The starting design is a 93-residue helical minibinder against a Bacillota protein of the ribosomal L7Ae/L30e/S12e/Gadd45 family.

Starting design: SAMEELEELLERIIREAFRAAREARTEAEKRRALDGIERLIREVAEYSPALARELLSILEYFRAWEDIDVEAMAYALKRVIRAYERKAREAAQ

Target: MNDSLLPSIGLARKAGKLILGFDAVSTACKNGTAALVLLSEDLSPKSRKEIVRIAQQYEIRWFDAPFQMGDIDRLLHKRAGILAVSDEGFVRMFLKHLPAHEKEDQTI

A model of the two together, with the target as the first chain:
């Protein structure tokens, strides 16, 4: 029904803890400010492959998440398929709304 | 050298944090593990007070929770340590 993930994304944005878009998230992975990366279901395979490589290189956790770029556009008035949060409180909040993943040793 | 000692200490912190994430089951076990990790972080202050303060801030954030997420703490500590090490390597070149 309601996706608790989208409200949490909205709160992270309002708190100044949300990072949007490939370039900003890539930079945040490299400098350690990206605590968790989320990828939309409709992210192009090319963009997904590129950001996953970066997250893996800098050892940042990342998840495919149940949202579309259009959801972000409606919520935040910015179309984005690559998000990160910079705050451990929001990491905790997001993980509660994501499926549990075991043995993620080969996520490309 | 002091750099090698710091690198070994930082790797030990990461190792102990993930070990705790795998092995600590009760809140008492988790708090004892955090106490041990805190002691290692305080040794970092002899090499980099700023890094030690940042790592302690992370540890104290997680310690404040009623149900400590040790795995999340381990990832946060590793994230900061790796960023520090990359920056240090760049400065040495």
């Amino acid at each position: 029904m309601n996706d608790s993930l989208l409200p949490s994304i909205g709160l992270a944005r309002k708190a100044g803890k949300l990072i949007l878009g490939f370039d900003a998230v890539s930079t945040a992975c490299k400098n350690g400010t990206a605590a968790l990366v989320l990828l939309s279901e409709d992210l192009s395979p090319k963009s997904r492959k590129e950001i996953v490589r970066i997250a893996q290189q800098y050892e940042i956790r990342w998840f495919d998440a149940p949202f579309q770029m259009g959801d972000i556009d409606r919520l935040l008035h910015k179309r984005a398929g690559i998000l990160a949060v910079s705050d451990e409180g929001f990491v905790r909040m997001f993980l509660k709304h994501l499926p549990a993943h075991e043995k993620e040793d080969q996520t490309i | 050298s002091a750099m090698e000692e710091l690198e070994e200490l930082l790797e030990r912190i990461i190792r102990e944090a993930f070990r705790a994430a795998r092995e600590a089951r009760t809140e008492a076990e988790k708090r004892r593990a955090l106490d041990g990790i805190e002691r290692l972080i305080r040794e970092v202050a002899e090499y980099s007070p700023a890094l030690a303060r940042e790592l302690l801030s992370i540890l104290e954030y997680f310690r404040a929770w009623e149900d400590i997420d040790v795995e999340a703490m381990a990832y946060a500590l590793k994230r900061v340590i790796r960023a520090y090490e990359r920056k240090a390597r760049e400065a040495a070149q």

The binder rests mainly on its helix 4, where Y75, A76, K78, R79, R82 and R86 meet a target surface that includes K30, G32, Y58 to R61, and E88. Binder Y61 and F62 in helix 3 also lean on target E88, and the loop residue W65 lies against target R92.

Nothing here is measured in a lab: structures and outcomes are all computed. Each round alters the baseline, the best binder so far.

## Round 1

Does R82G/R86D improve predicted recognition of the target? No, it worsens. Binder R82 forms a salt bridge with target E59, while R86 hydrogen-bonds to the target's K30 backbone and touches its Y58. The variant cannot be placed reliably, but glycine and aspartate probably sacrifice these interactions.

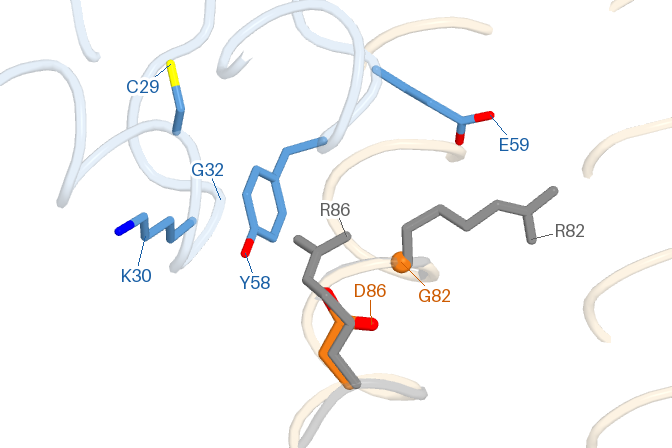
R82G/R86D overlaid on the baseline pose near target K30, Y58 and E59, with old side chains gray, new ones orange and target residues blue. Throughout, dashed lines are the polar contacts of just the one model drawn; the text follows the consensus of the predictions, so the two can differ.

## Round 2

How does A2P/M3I affect predicted binding strength? It stays about the same. Both positions lie in helix 1, with no lasting target contact before or after, and neither substitution is kept.

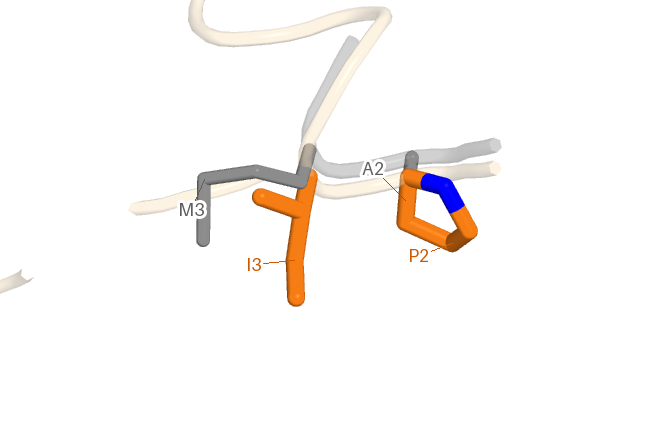
A2P/M3I, with no target residue close enough to show.

## Round 3

Does Y75W make the modelled binder stickier? No, about equally sticky. Either aromatic ring rests against target R61, so the two seem interchangeable here. The baseline keeps tyrosine.

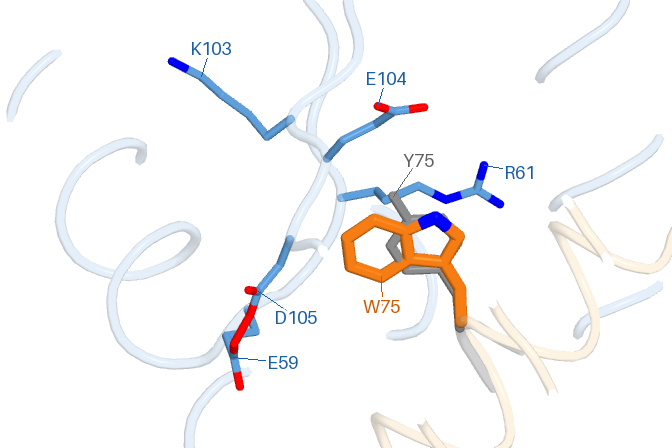
Y75W near target E59, R61 and K103.

## Round 4

With D69E/R82Y, would this be a poorer binder in prediction? Yes, a poorer one. Binder D69, in a loop, only grazes target R92, whereas R82 pairs with target E59. No dependable pose emerges. Tyrosine cannot supply that salt bridge, a plausible cause, though neither substitution is tested alone.

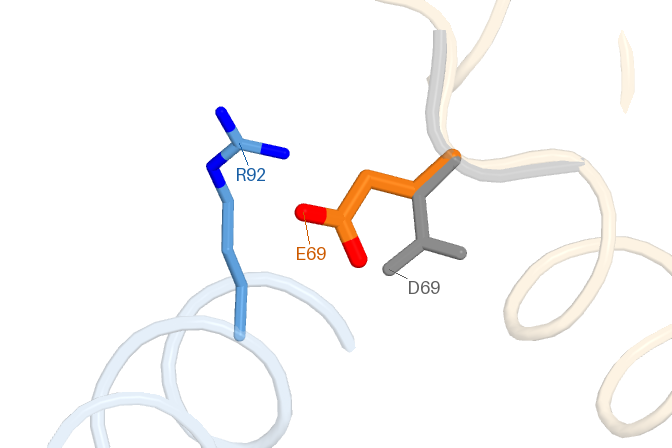
D69E overlaid on the baseline pose beside target R92.

## Round 5

Does E11R/Y61F improve computed recognition? No, it is essentially unaffected, and the baseline stands. Binder position 11 stays off the interface. F61 loses tyrosine's hydrogen bond to the target's G89 backbone but lies against its E88 and G89, suggesting that bond is dispensable.

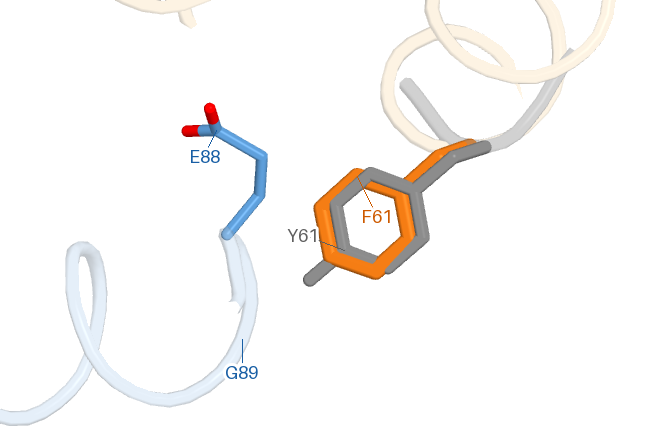
Y61F beside target E88 and G89.

## Round 6

What does Y61W/R79I do to predicted binding strength? It decreases, and the pose becomes uncertain. Binder R79 hydrogen-bonds to the target's G32 backbone, nestles against its G32, A35 and I60, and pairs with its E88. Isoleucine can make neither polar interaction, although the larger ring at binder position 61 may also contribute.

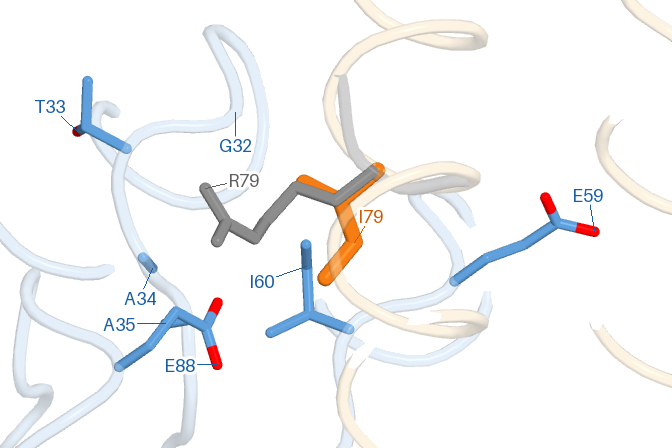
R79I overlaid on the baseline pose among target G32, A35, I60 and E88.

## Round 7

Is F62K/W65S expected to make the binder stickier? No, less sticky. The rings that cover target E88 and R92 both go, and the variant has no trustworthy placement. Lost aromatic packing is a likely reason, but the two effects cannot be separated.

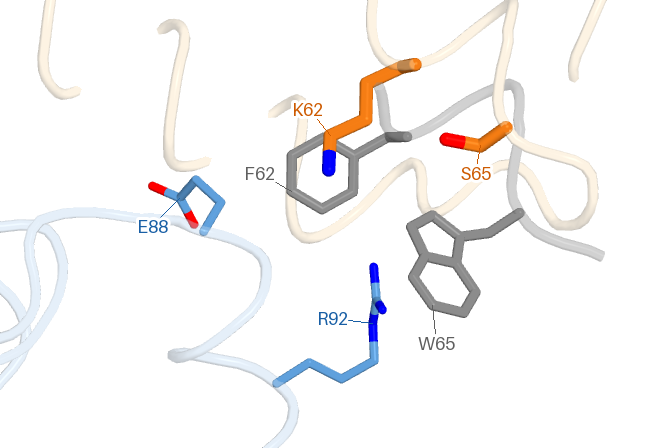
F62K/W65S with target E88 and R92.

## Round 8

Would A72H give a poorer predicted binder? No, a far better one, which becomes the baseline. In helix 4, alanine only brushes target R61 and E88. Histidine hydrogen-bonds to target E88 and presses against E88, V91 and R92. Its polar ring appears to fill underused space, outweighing the packing that binder Y61 and F62 lose against target E88.

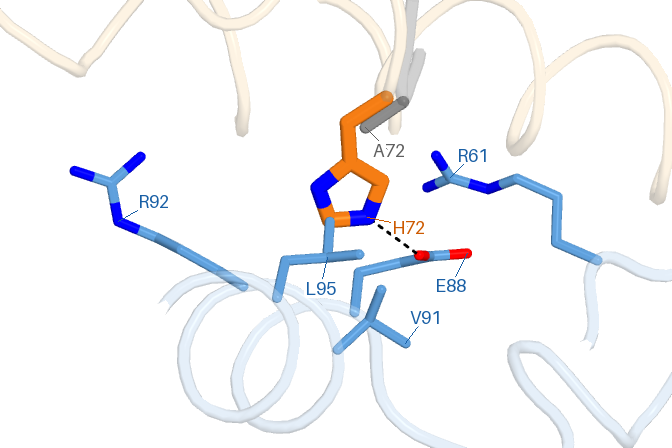
A72H among target R61, E88, V91, R92 and L95.

## Round 9

Does D67L/R86H improve modelled recognition? No, it worsens greatly. Binder loop position 67 loses a faint contact with target R92. H86 still meets target Y58 but lacks arginine's hydrogen bond to the K30 backbone, perhaps through shorter reach. Either substitution could be responsible, and new contacts from binder Y61 to target E88 and binder K78 to target E59 do not compensate.

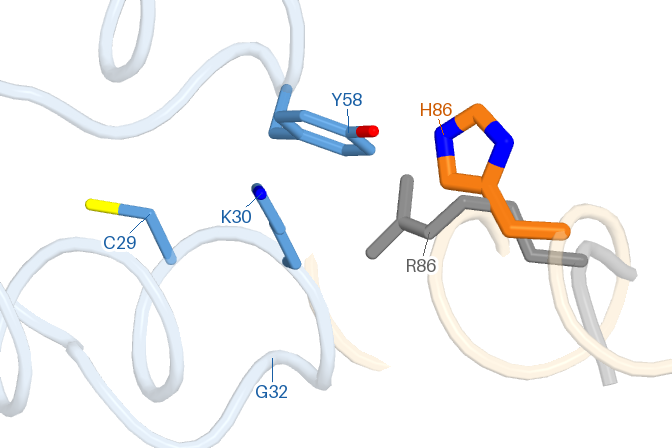
R86H near target K30 and Y58.

## Round 10

How does Y61S/A76R affect computed binding strength? It falls sharply, leaving no reliable pose. Binder Y61 now only skims the target, while A76 sits against target E88. Arginine might seem a natural partner for that glutamate, but there may be no room for it. An effect of the serine cannot be excluded.

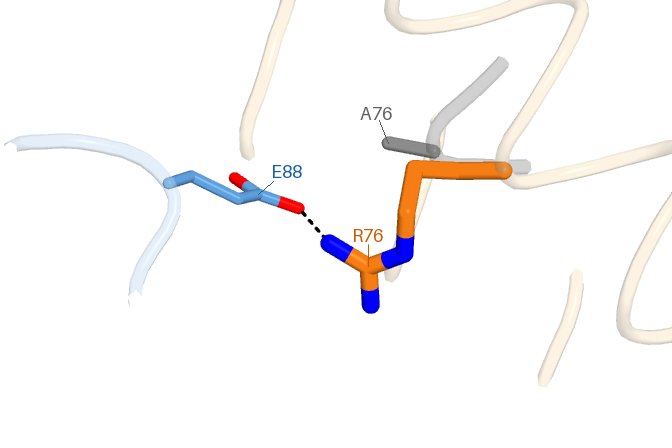
A76R beside target E88.

## Round 11

Does H72A/K87R make the modelled binder stickier? No, far less sticky. Alanine gives up histidine's contacts with target E88, V91 and R92, while binder position 87 has no stable contact either way. Together with round 8, this points to the lost histidine. A new salt bridge from binder E71 to target K103 does not rescue the variant.

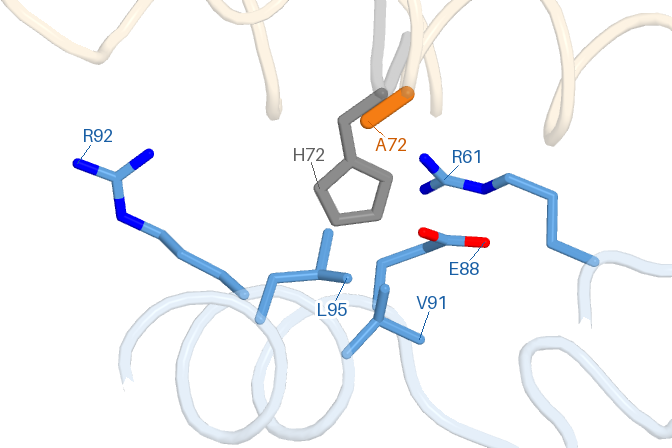
H72A among target R61, E88, V91 and R92.

## Round 12

With F18Y, would predicted binding be poorer? Yes, it would. In the baseline, F18 of helix 1 rests on target I108, a contact tyrosine does not hold. The added hydroxyl may suit this nonpolar partner poorly. Gains elsewhere, including a salt bridge from binder E71 to target R61, fall short.

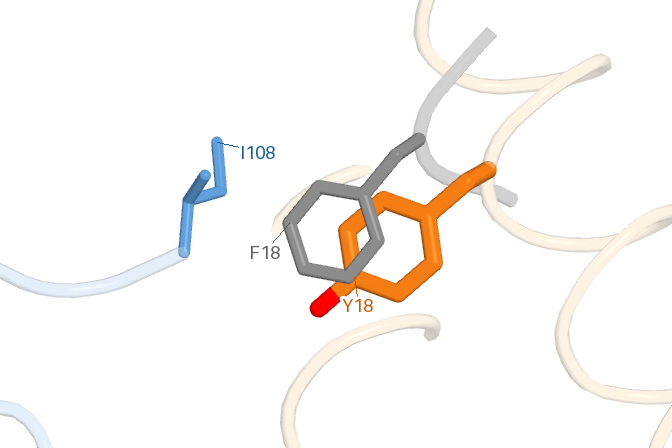
F18Y near target I108.

## Round 13

Does K78Y improve predicted recognition? No, it becomes much worse, with no convincing pose. Binder K78 lies against target E59, and a flexible, positive side chain presumably suits that acidic neighbor better than a bulky, neutral ring.

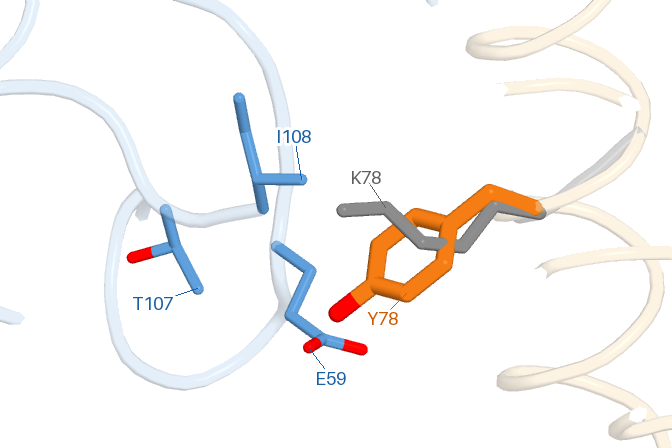
K78Y overlaid on the baseline pose near target E59, T107 and I108.

## Round 14

What does F18V do to modelled binding strength? It decreases, despite added contacts from binder Y61 and E71. Valine is nonpolar but scarcely reaches target I108. Alongside the tyrosine result, this suggests the position needs both reach and a nonpolar tip.

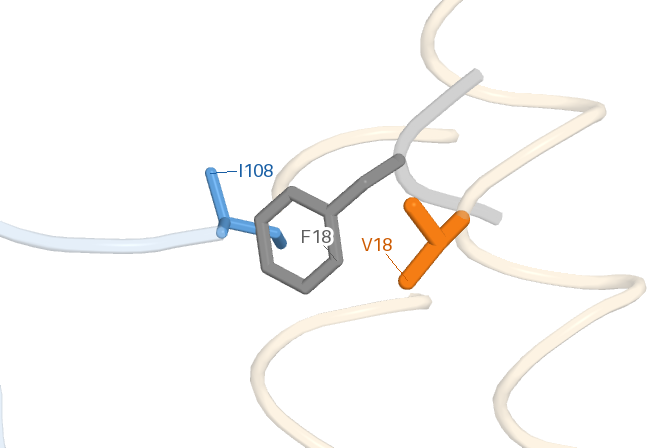
F18V near target I108.

## Round 15

Is R79K expected to make the binder stickier? No, far less sticky, and its placement is unresolved. Lysine keeps the charge, so charge alone seems insufficient. Arginine's broad guanidinium group probably helps it engage the target's G32 backbone and E88 together, as neither lysine nor isoleucine readily could.

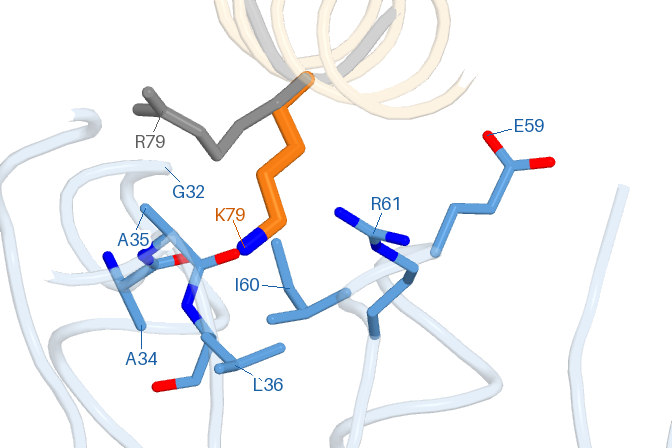
R79K overlaid on the baseline pose among target G32, A35 and I60.

## Round 16

Would Y61K/Y75W give a poorer predicted binder? No, a better one, and both substitutions are kept. Binder W75 retains the contact with target R61 and adds target T107, while K61 only grazes target E88. Binder W65 gains packing against target E88 and G89, and binder K78 forms a salt bridge with target E59. Y75W alone makes little difference on the earlier baseline, so the gain may reflect Y61K, the pairing or the H72 background.

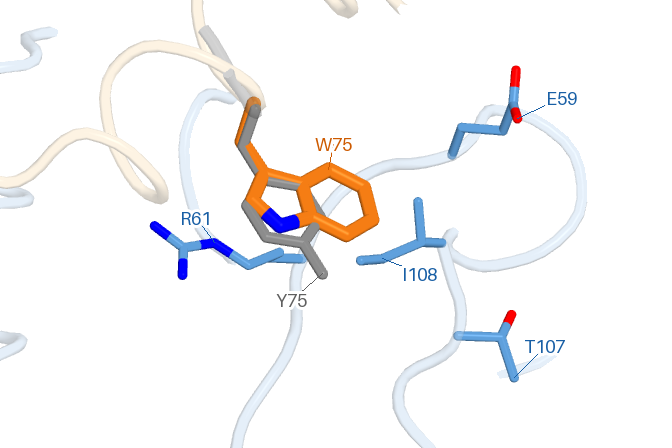
Y75W among target E59, R61, T107 and I108.

## What the target wants

The best design carries Y61K/A72H/Y75W. It is predicted to bind far better than the start, with a confidently modelled interface.

Its sequence: SAMEELEELLERIIREAFRAAREARTEAEKRRALDGIERLIREVAEYSPALARELLSILEKFRAWEDIDVEHMAWALKRVIRAYERKAREAAQ

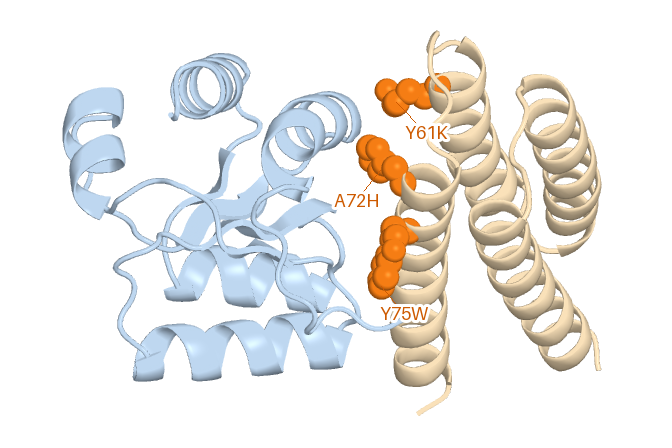
The whole final complex, with the target pale blue, the binder pale orange and side chains that differ from the start as orange spheres.

The predictions favor an interface carried by binder helix 4. Around target E88, they prefer histidine at binder position 72, arginine at 79 and probably a small residue at 76. Positive K78 and R82 complement target E59, R86 reaches the target's K30 backbone, and an aromatic ring at 75 covers target R61. Beyond that helix, binder F18 supplies nonpolar contact with target I108, and W65 spreads over target E88, G89 and R92. Binder position 61 seems more tolerant.

The predictions disfavor lysine at binder position 79, tyrosine at 78, and tyrosine or valine at 18. Paired substitutions also caution, less directly, against crowding position 76, removing the aromatic rings at 62 and 65 together, or giving up the arginines at 82 and 86.